# A minibinder on the hydrophobic face of an Actinoplanes ricin B lectin domain protein

Target, a ricin B lectin domain-containing protein from Actinoplanes: MNGEVLCERCVMSVRRRILTTGSRLLAAATVAATVLVPAAPAQAAPAFPFVGGFQLFNVRSDKCLTVAGGGTADNDVVVQSACRDERSHLWRMRLVTLTGLFQVQNVRSGRCLSANEGSGRVVQYRCDDAVSRRWRLWDAKGTGFYIRGAASGRCLTVAGGGVDENAAALLSTCGPARSRRWDARLSGSTERA

Starting binder, 63 residues: MKDFDMRDYVTIESLLAERKRLKRKKASKGKIDDIEDIIKSVAKKLYKKYGEKFKKYLKKRLQ

Computed backbone of the complex, before any changes:
């Protein structure tokens, strides 16, 4: 999906009945606030469900993104490890916006891939609305794609840029190194859960 | 699927899952029509990218 211009007229011309864009009916009803107004109520966008069950593997090492020791707690460190058919090596994806923001949820823990903006540390954390839980998947030149933190745009990689078992995931500048690129394969095992 | 870019797979599967949820909850015709229109638009782009492979995939998923 390119994220380019939406053609509303193309949509309208395809359907003969009135296209109801009006699911956003109540957004303008801020008329009568004479008291201290809380932050204007935003119409909640529909939350998409988490889907899939992907191994996310590093292009250089062929190792899978996972949580150290199969942990299930907030702030458990995310690492690369030799790929295994187990839930901690699988990630579900949630579309946040049609413009290409995602959340990335560990199948075992139910927690989301999260980055500390300042330190570049990457952990799992509860799947809330924080920008640190949001990622863009960006075409890389060559094999794979970048997994970029939504706030900084920095790329997911592994410590030392190497192939070591349990090397910690971290954010770093995006560049040509294969260790900054990832690929995905769908696992059938998560579809049974 | 390994035959589709993960982003494209997640996008279409997210929309299909939302459609299923809305139908299960007996959402209004307007909400159902809205998601169907978005799916149609995305499907058109994906058919352009993947051809018959995507058409067969989507047909199976909509059954």
């Amino acid at each position: 999906m390119n994220g380019e211009v939406l053609c509303e007229r193309c949509v309208m011309s395809v359907r003969r009945r009135i296209l109801t864009t009006g699911s956003r009916l109540l957004a303008a009803a801020t008329v009568a606030a004479t008291v201290l107004v809380p932050a204007a109520p935003a119409q909640a966008a529909p939350a998409f469900p988490f889907v899939g069950g992907f191994q996310l593997f590093n292009v250089r090492s062929d190792k899978c993104l996972t949580v150290a020791g199969g942990g299930t707690a907030d702030n458990d460190v995310v690492v690369q490890s030799a790929c295994r058919d187990e839930r901690s090596h699988l990630w579900r994806m949630r579309l946040v916006t049609l413009t290409g923001l995602f959340q990335v949820q560990n199948v075992r823990s139910g927690r989301c891939l999260s980055a500390n903006e300042g330190s570049g540390r990457v952990v799992q954390y509860r799947c809330d609305d924080a920008v640190s839980r949001r990622w863009r998947l960006w075409d890389a030149k060559g094999t794979g794609f970048y997994i970029r933190g939504a706030a900084s745009g920095r790329c997911l990689t592994v410590a030392g840029g190497g192939v070591d078992e349990n090397a910690a995931a971290l954010l770093s500048t995006c560049g040509p190194a294969r260790s900054r690129r990832w690929d995905a394969r769908l696992s059938g095992s998560t579809e049974r859960a | 699927m390994k035959d589709f870019d993960m982003r494209d797979y997640v996008t279409i599967e997210s929309l299909l899952a939302e459609r299923k949820r809305l139908k299960r909850k007996k959402a209004s015709k307007g909400k159902i029509d809205d998601i169907e229109d978005i799916i149609k638009s995305v499907a058109k782009k994906l058919y352009k990218k993947y051809g018959e492979k995507f058409k067969k995939y989507l047909k199976k998923r909509l059954q």

The site was a mostly hydrophobic stretch of strands and loops, initially contacted mainly by the binder's first helix. Binder M6 sat among target F54, L56, M93, L137, F145 and A184, while binder R7 formed a salt bridge with target D139. Farther along, binder S14, L15, A17 and E18 covered the area around target F48, P49 and L95.

Every structure and outcome here was predicted by computer, and none was tested experimentally. Each design applied a few swaps to the best binder so far, the incumbent, and was compared with it.

## Helix 1 along the hydrophobic face

The first design, V10L with K29E, was predicted to bind the target more loosely. Binder V10 had nestled among target V51, F54, M93 and F102. Leucine met target F50, F54 and L137 instead, with the binder in a different pose, so the longer side chain may not have fitted the original spot. Position 29, in helix 2, made no lasting contact either way.

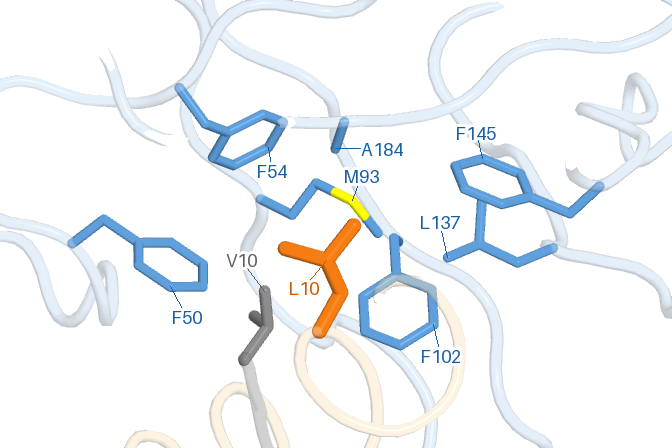
V10L near target F50, F54, M93 and L137, with the old side chain gray, the new one orange and target residues blue. In every panel, a dashed line is a polar contact in that particular model; the discussion ignores those that don't recur across predictions.

E18Q with D34N made for a much worse binder in the prediction, with no reliable pose. Binder E18 had rested on target F48, while D34 in helix 2 had no steady partner. Both swaps removed a negative charge while roughly preserving shape, so simple packing did not explain the loss.

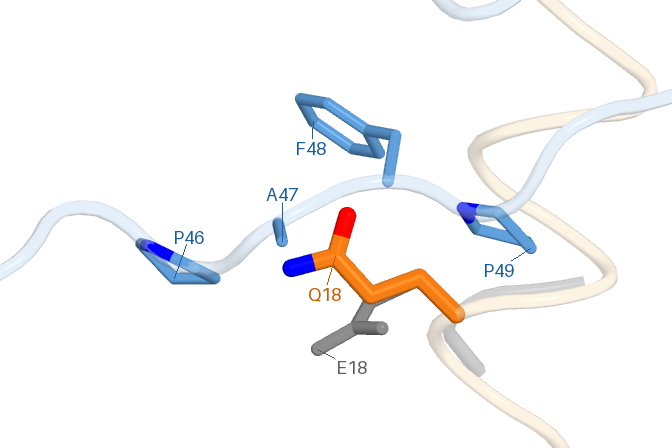
E18Q laid onto the earlier pose, beside target F48 and P49.

With D8Y, V10L and E18Y, the modelled association deteriorated sharply. The binder could no longer be placed with confidence. D8 had been clear of the target, but the other swaps added bulk where the helix met target M93, F102 and F48, which may have crowded it.

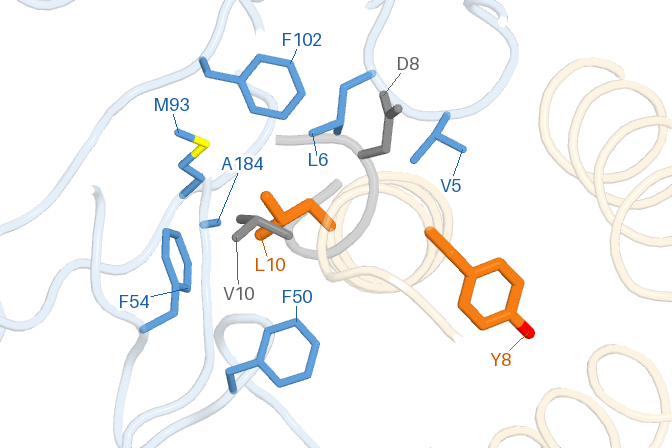
V10L and D8Y, with target F50, F54, M93 and F102.

V10I, E13D and V42M together were predicted to bind far more loosely, again without a dependable pose. Binder V10 and E13 had both touched target V51, and V42 lay off the interface. Isoleucine kept valine's branching but added a carbon, while aspartate shortened the reach of position 13. Either could have disturbed the fit.

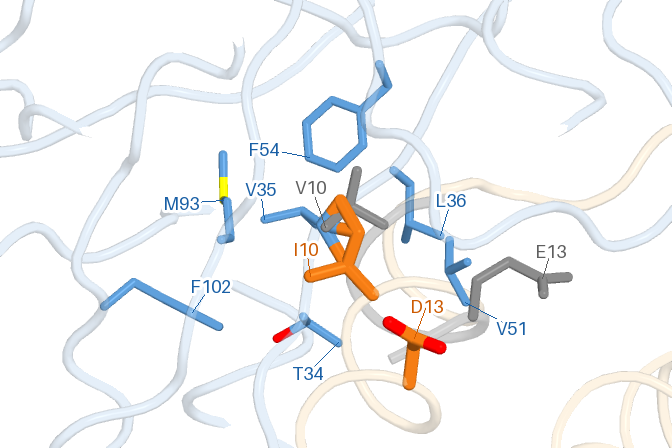
V10I and E13D, with target V51, F54, M93 and F102.

## The pocket at position 6 and its surroundings

M6F, K31A and K59I made for a better predicted binder and became the incumbent. Binder F6 kept methionine's contacts with target F54, M93, L137, F145 and A184, though not L56. The pose shifted, and binder Y9 left target L186. A rigid ring plausibly suited this aromatic-lined pocket. Positions 31 and 59 had no steady target contact, but their contribution could not be excluded.

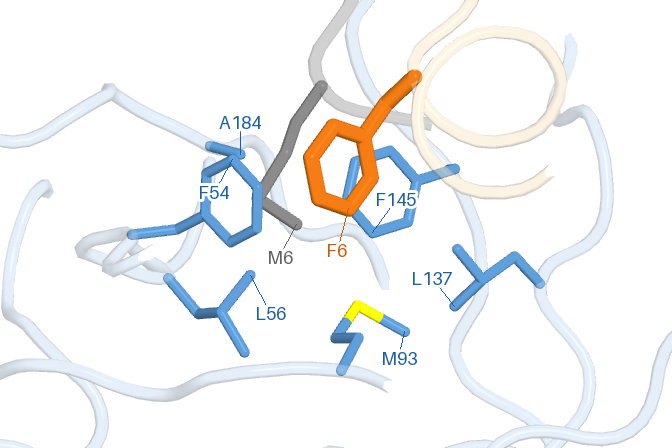
M6F among target F54, L56, M93, L137, F145 and A184.

With F6M and I59K, which undid two of those swaps, the computed association weakened. The pose shifted, and methionine touched target F54, L56, F145 and A184 but missed M93 and L137. K31A alone thus did not reproduce the gain. The contacts pointed to F6, although I59 had been removed along with it.

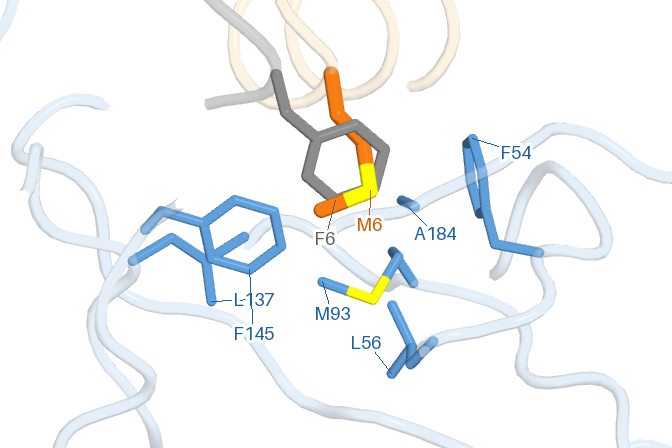
F6M among target F54, M93, L137 and F145.

Y9F with E13N was expected to bind much more loosely. Binder Y9 had leaned on target F54, and E13 had grazed V51; both replacements met target F50 instead. In the shifted pose, binder L15 traded target F48 for L95, and binder A17 lost target P49. Dropping a hydroxyl and shortening and neutralizing an acid apparently changed how the helix sat.

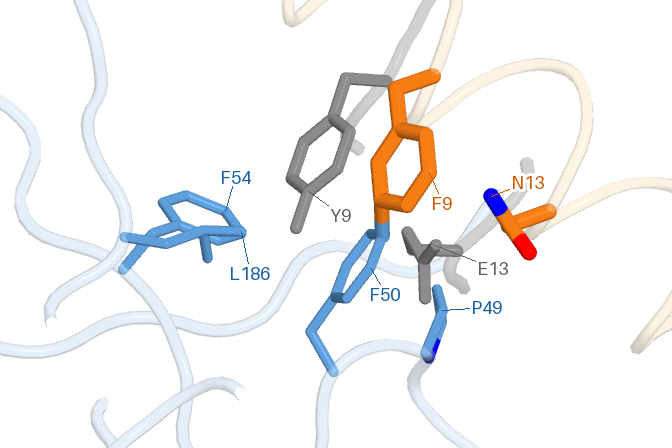
Y9F and E13N near target P49, F50 and F54.

R7K with K20R made for a better binder in the model and took over as the incumbent. Binder R7 had packed against target L137, hydrogen-bonded to its backbone and paired with D139. Lysine kept only the packing, while binder D5 came to rest against target D139 despite their like charges. Position 20 stayed off the target. These contacts did not explain the gain, but they suggested that arginine's polar bonds were dispensable.

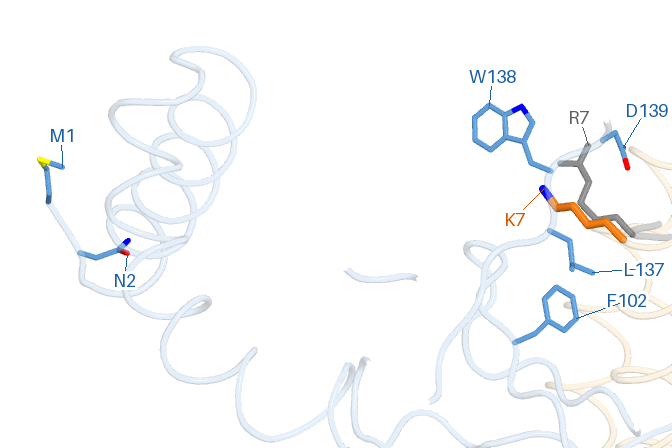
R7K beside target F102, L137 and D139.

## The N-terminal loop and the length of helix 1

With T11V and S14Y, the predicted association fell away badly, leaving no trustworthy pose. Binder T11 had brushed target L95 and F102, and S14 had sat against L95. Valine is about the size of threonine, so the likelier problem was a tyrosine ring in the space a serine had occupied.

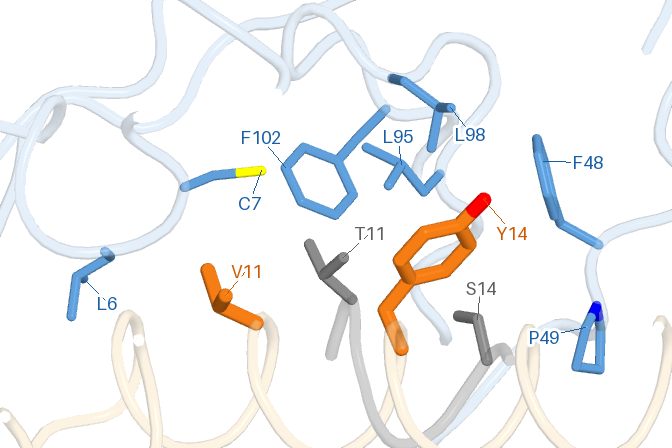
S14Y and T11V, with target F48, L95, L98 and F102.

M1D, F6L and K49F were predicted to bind far more weakly, and no clear pose emerged. In the incumbent, binder M1 lay on target F54, R185 and L186, F6 filled its pocket with L56 now included, and K49 skimmed target D139. A charge on the first patch and a smaller side chain in the pocket could each have cost hydrophobic packing.

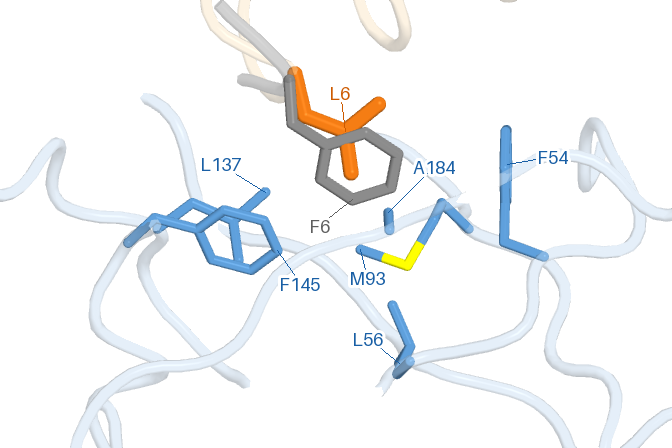
F6L laid onto the earlier pose, among target F54, L56, M93 and F145.

M1R, E13Y and E18Q made for a far worse modelled binder, whose placement was uncertain. Arginine brought a positive charge to a position beside target R185, and tyrosine added bulk where binder E13 had only grazed target V51. Binder E18, by then resting on target F48 and P49, lost its charge. Any of these could have contributed.

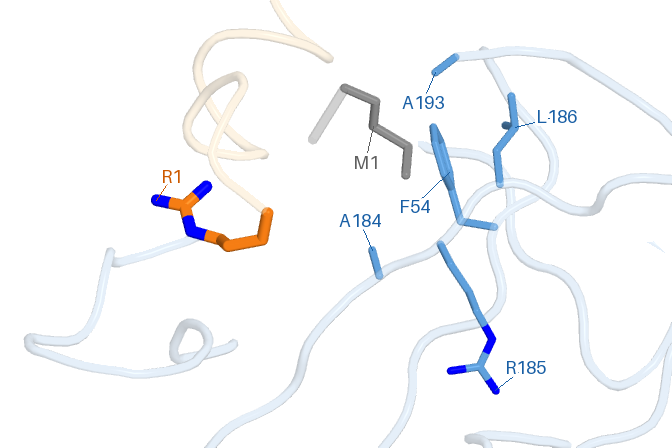
M1R laid onto the earlier pose, near target F54, R185 and L186.

With D5N, A17I and E18Q, the computed association worsened greatly. Binder N5 lost touch with target D139, and binder K7 formed a salt bridge to that residue in a shifted pose. Binder I17 still met target P49, but Q18 no longer held F48 or P49. The larger isoleucine may have propped that end of the helix away, and tidier charge pairing did not compensate.

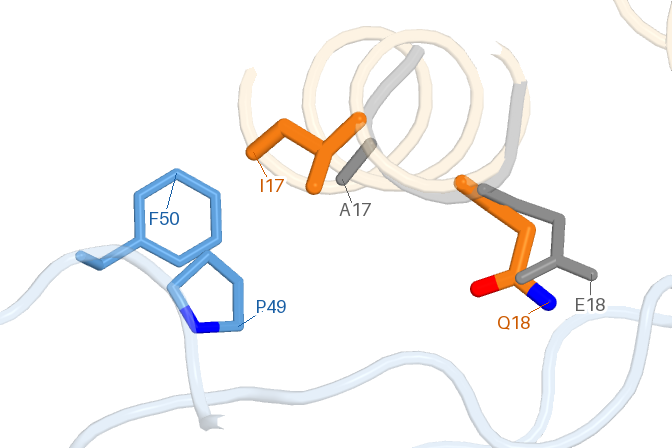
A17I and E18Q near target P49 and F50, with the old binder laid onto the new pose.

F6L, K7H and V10A were expected to bind much more loosely. Binder L6 kept most of the pocket but lost target L56, and H7 touched target F102 as well as L137. Binder A10 exchanged target F54 for F50, as did Y9, while binder L15 lost target F48. Shrinking two central hydrophobic side chains probably let the helix slide.

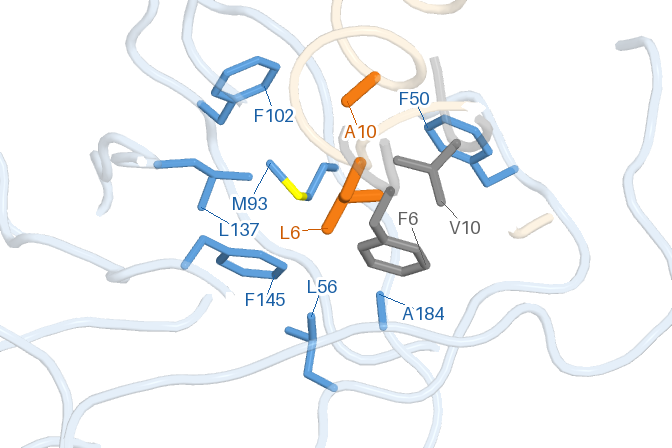
F6L and V10A among target F50, L56, M93, F102 and F145.

Y9A, E18K and R21M made for a much poorer predicted binder, with no convincing pose. Alanine removed the ring that had lain on target F54. The other swaps reversed the charge beside target F48 and P49 and replaced an arginine that had just reached P49. With both ends of the helix's footprint altered, the cause could not be singled out.

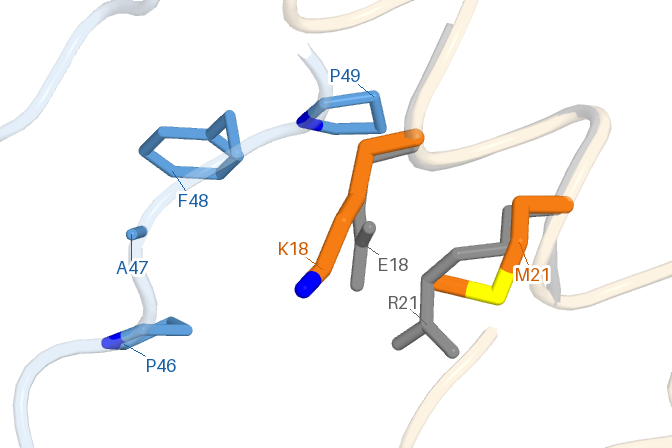
E18K and R21M laid onto the earlier pose, beside target F48 and P49.

With D5L, F6I and A43G, the modelled association deteriorated severely and the pose became unreliable. Leucine removed the like-charge pairing with target D139, but isoleucine probably could not fill the pocket as the ring had. Glycine at binder position 43, away from the target, may also have destabilized helix 2.

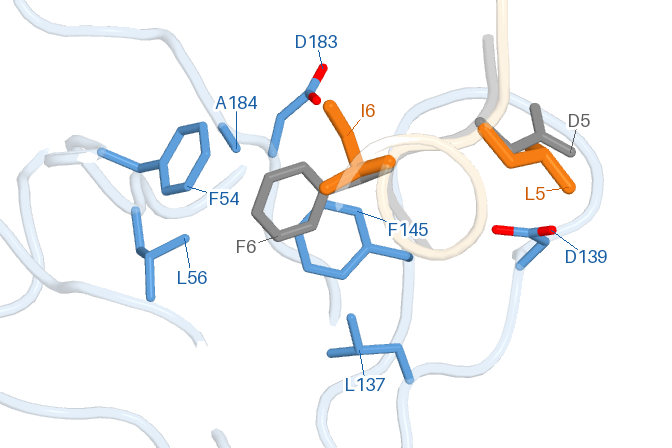
F6I and D5L laid onto the earlier pose, near target F54, L137, D139 and F145.

## Helices 2 and 3 and the rim of the site

I35F, I38V and R61D were predicted to bind far more loosely. Binder I35 had lightly touched target F48, and I38 had packed against target L98. In a different pose, both replacements met L98, and binder D61 in helix 3, a position previously without a partner, formed a salt bridge with target R192. These new contacts apparently did not make up for leaving the earlier arrangement.

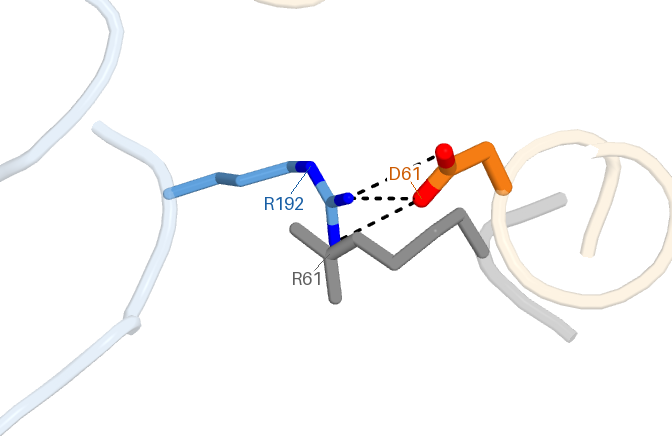
R61D with target R192.

E13I, S14N and A17V made for a far worse binder in the prediction. Binder I13 met target E191, N14 touched target R94 and hydrogen-bonded to the backbone of L95, and V17 only brushed target P49 and R192. The shifted pose also paired binder K7 with target D139 and binder Y9 with target L186, but binder V10 lost target M93. Larger side chains at 14 and 17 may have traded central packing for peripheral contacts.

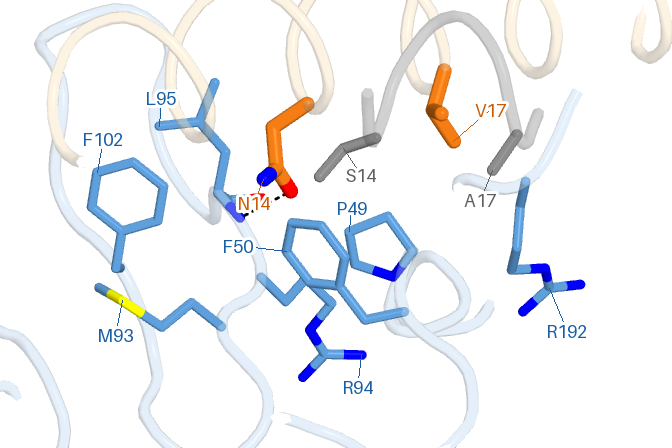
S14N and A17V near target P49, R94, L95 and R192.

## What this target wants

The best design was the one that introduced R7K and K20R on top of M6F, K31A and K59I. It was predicted to bind far better than the start, with a confidently modelled interface.

Final binder: MKDFDFKDYVTIESLLAERRRLKRKKASKGAIDDIEDIIKSVAKKLYKKYGEKFKKYLIKRLQ

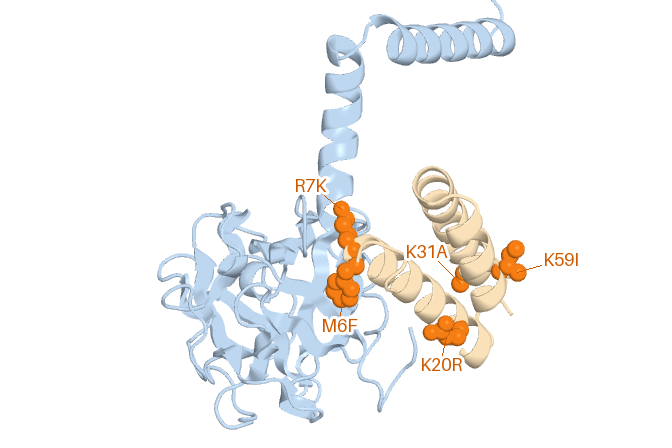
The final complex, with the target pale blue, the binder pale orange and the side chains that differ from the start as orange spheres.

The predictions favored a closely fitted hydrophobic helix face, centered on phenylalanine at binder position 6 in the pocket of target F54, L56, M93, L137, F145 and A184. Around it, they favored binder M1 and Y9 on target F54, a compact V10 against target M93 and F102, and K7 on target L137. Farther along, the favored arrangement had small residues at binder 14 and 17, L15 and E18 over target F48, and I38 on target L98. Since swaps always came in groups, these preferences remained inferences.

The predictions argued against aliphatic replacements for binder F6, resizing V10, charging position 1, enlarging 14 or 17, and replacing E13 or E18. They also gave little reason to chase salt bridges or hydrogen bonds at the rim, since the designs that gained them lost packing elsewhere and fared much worse.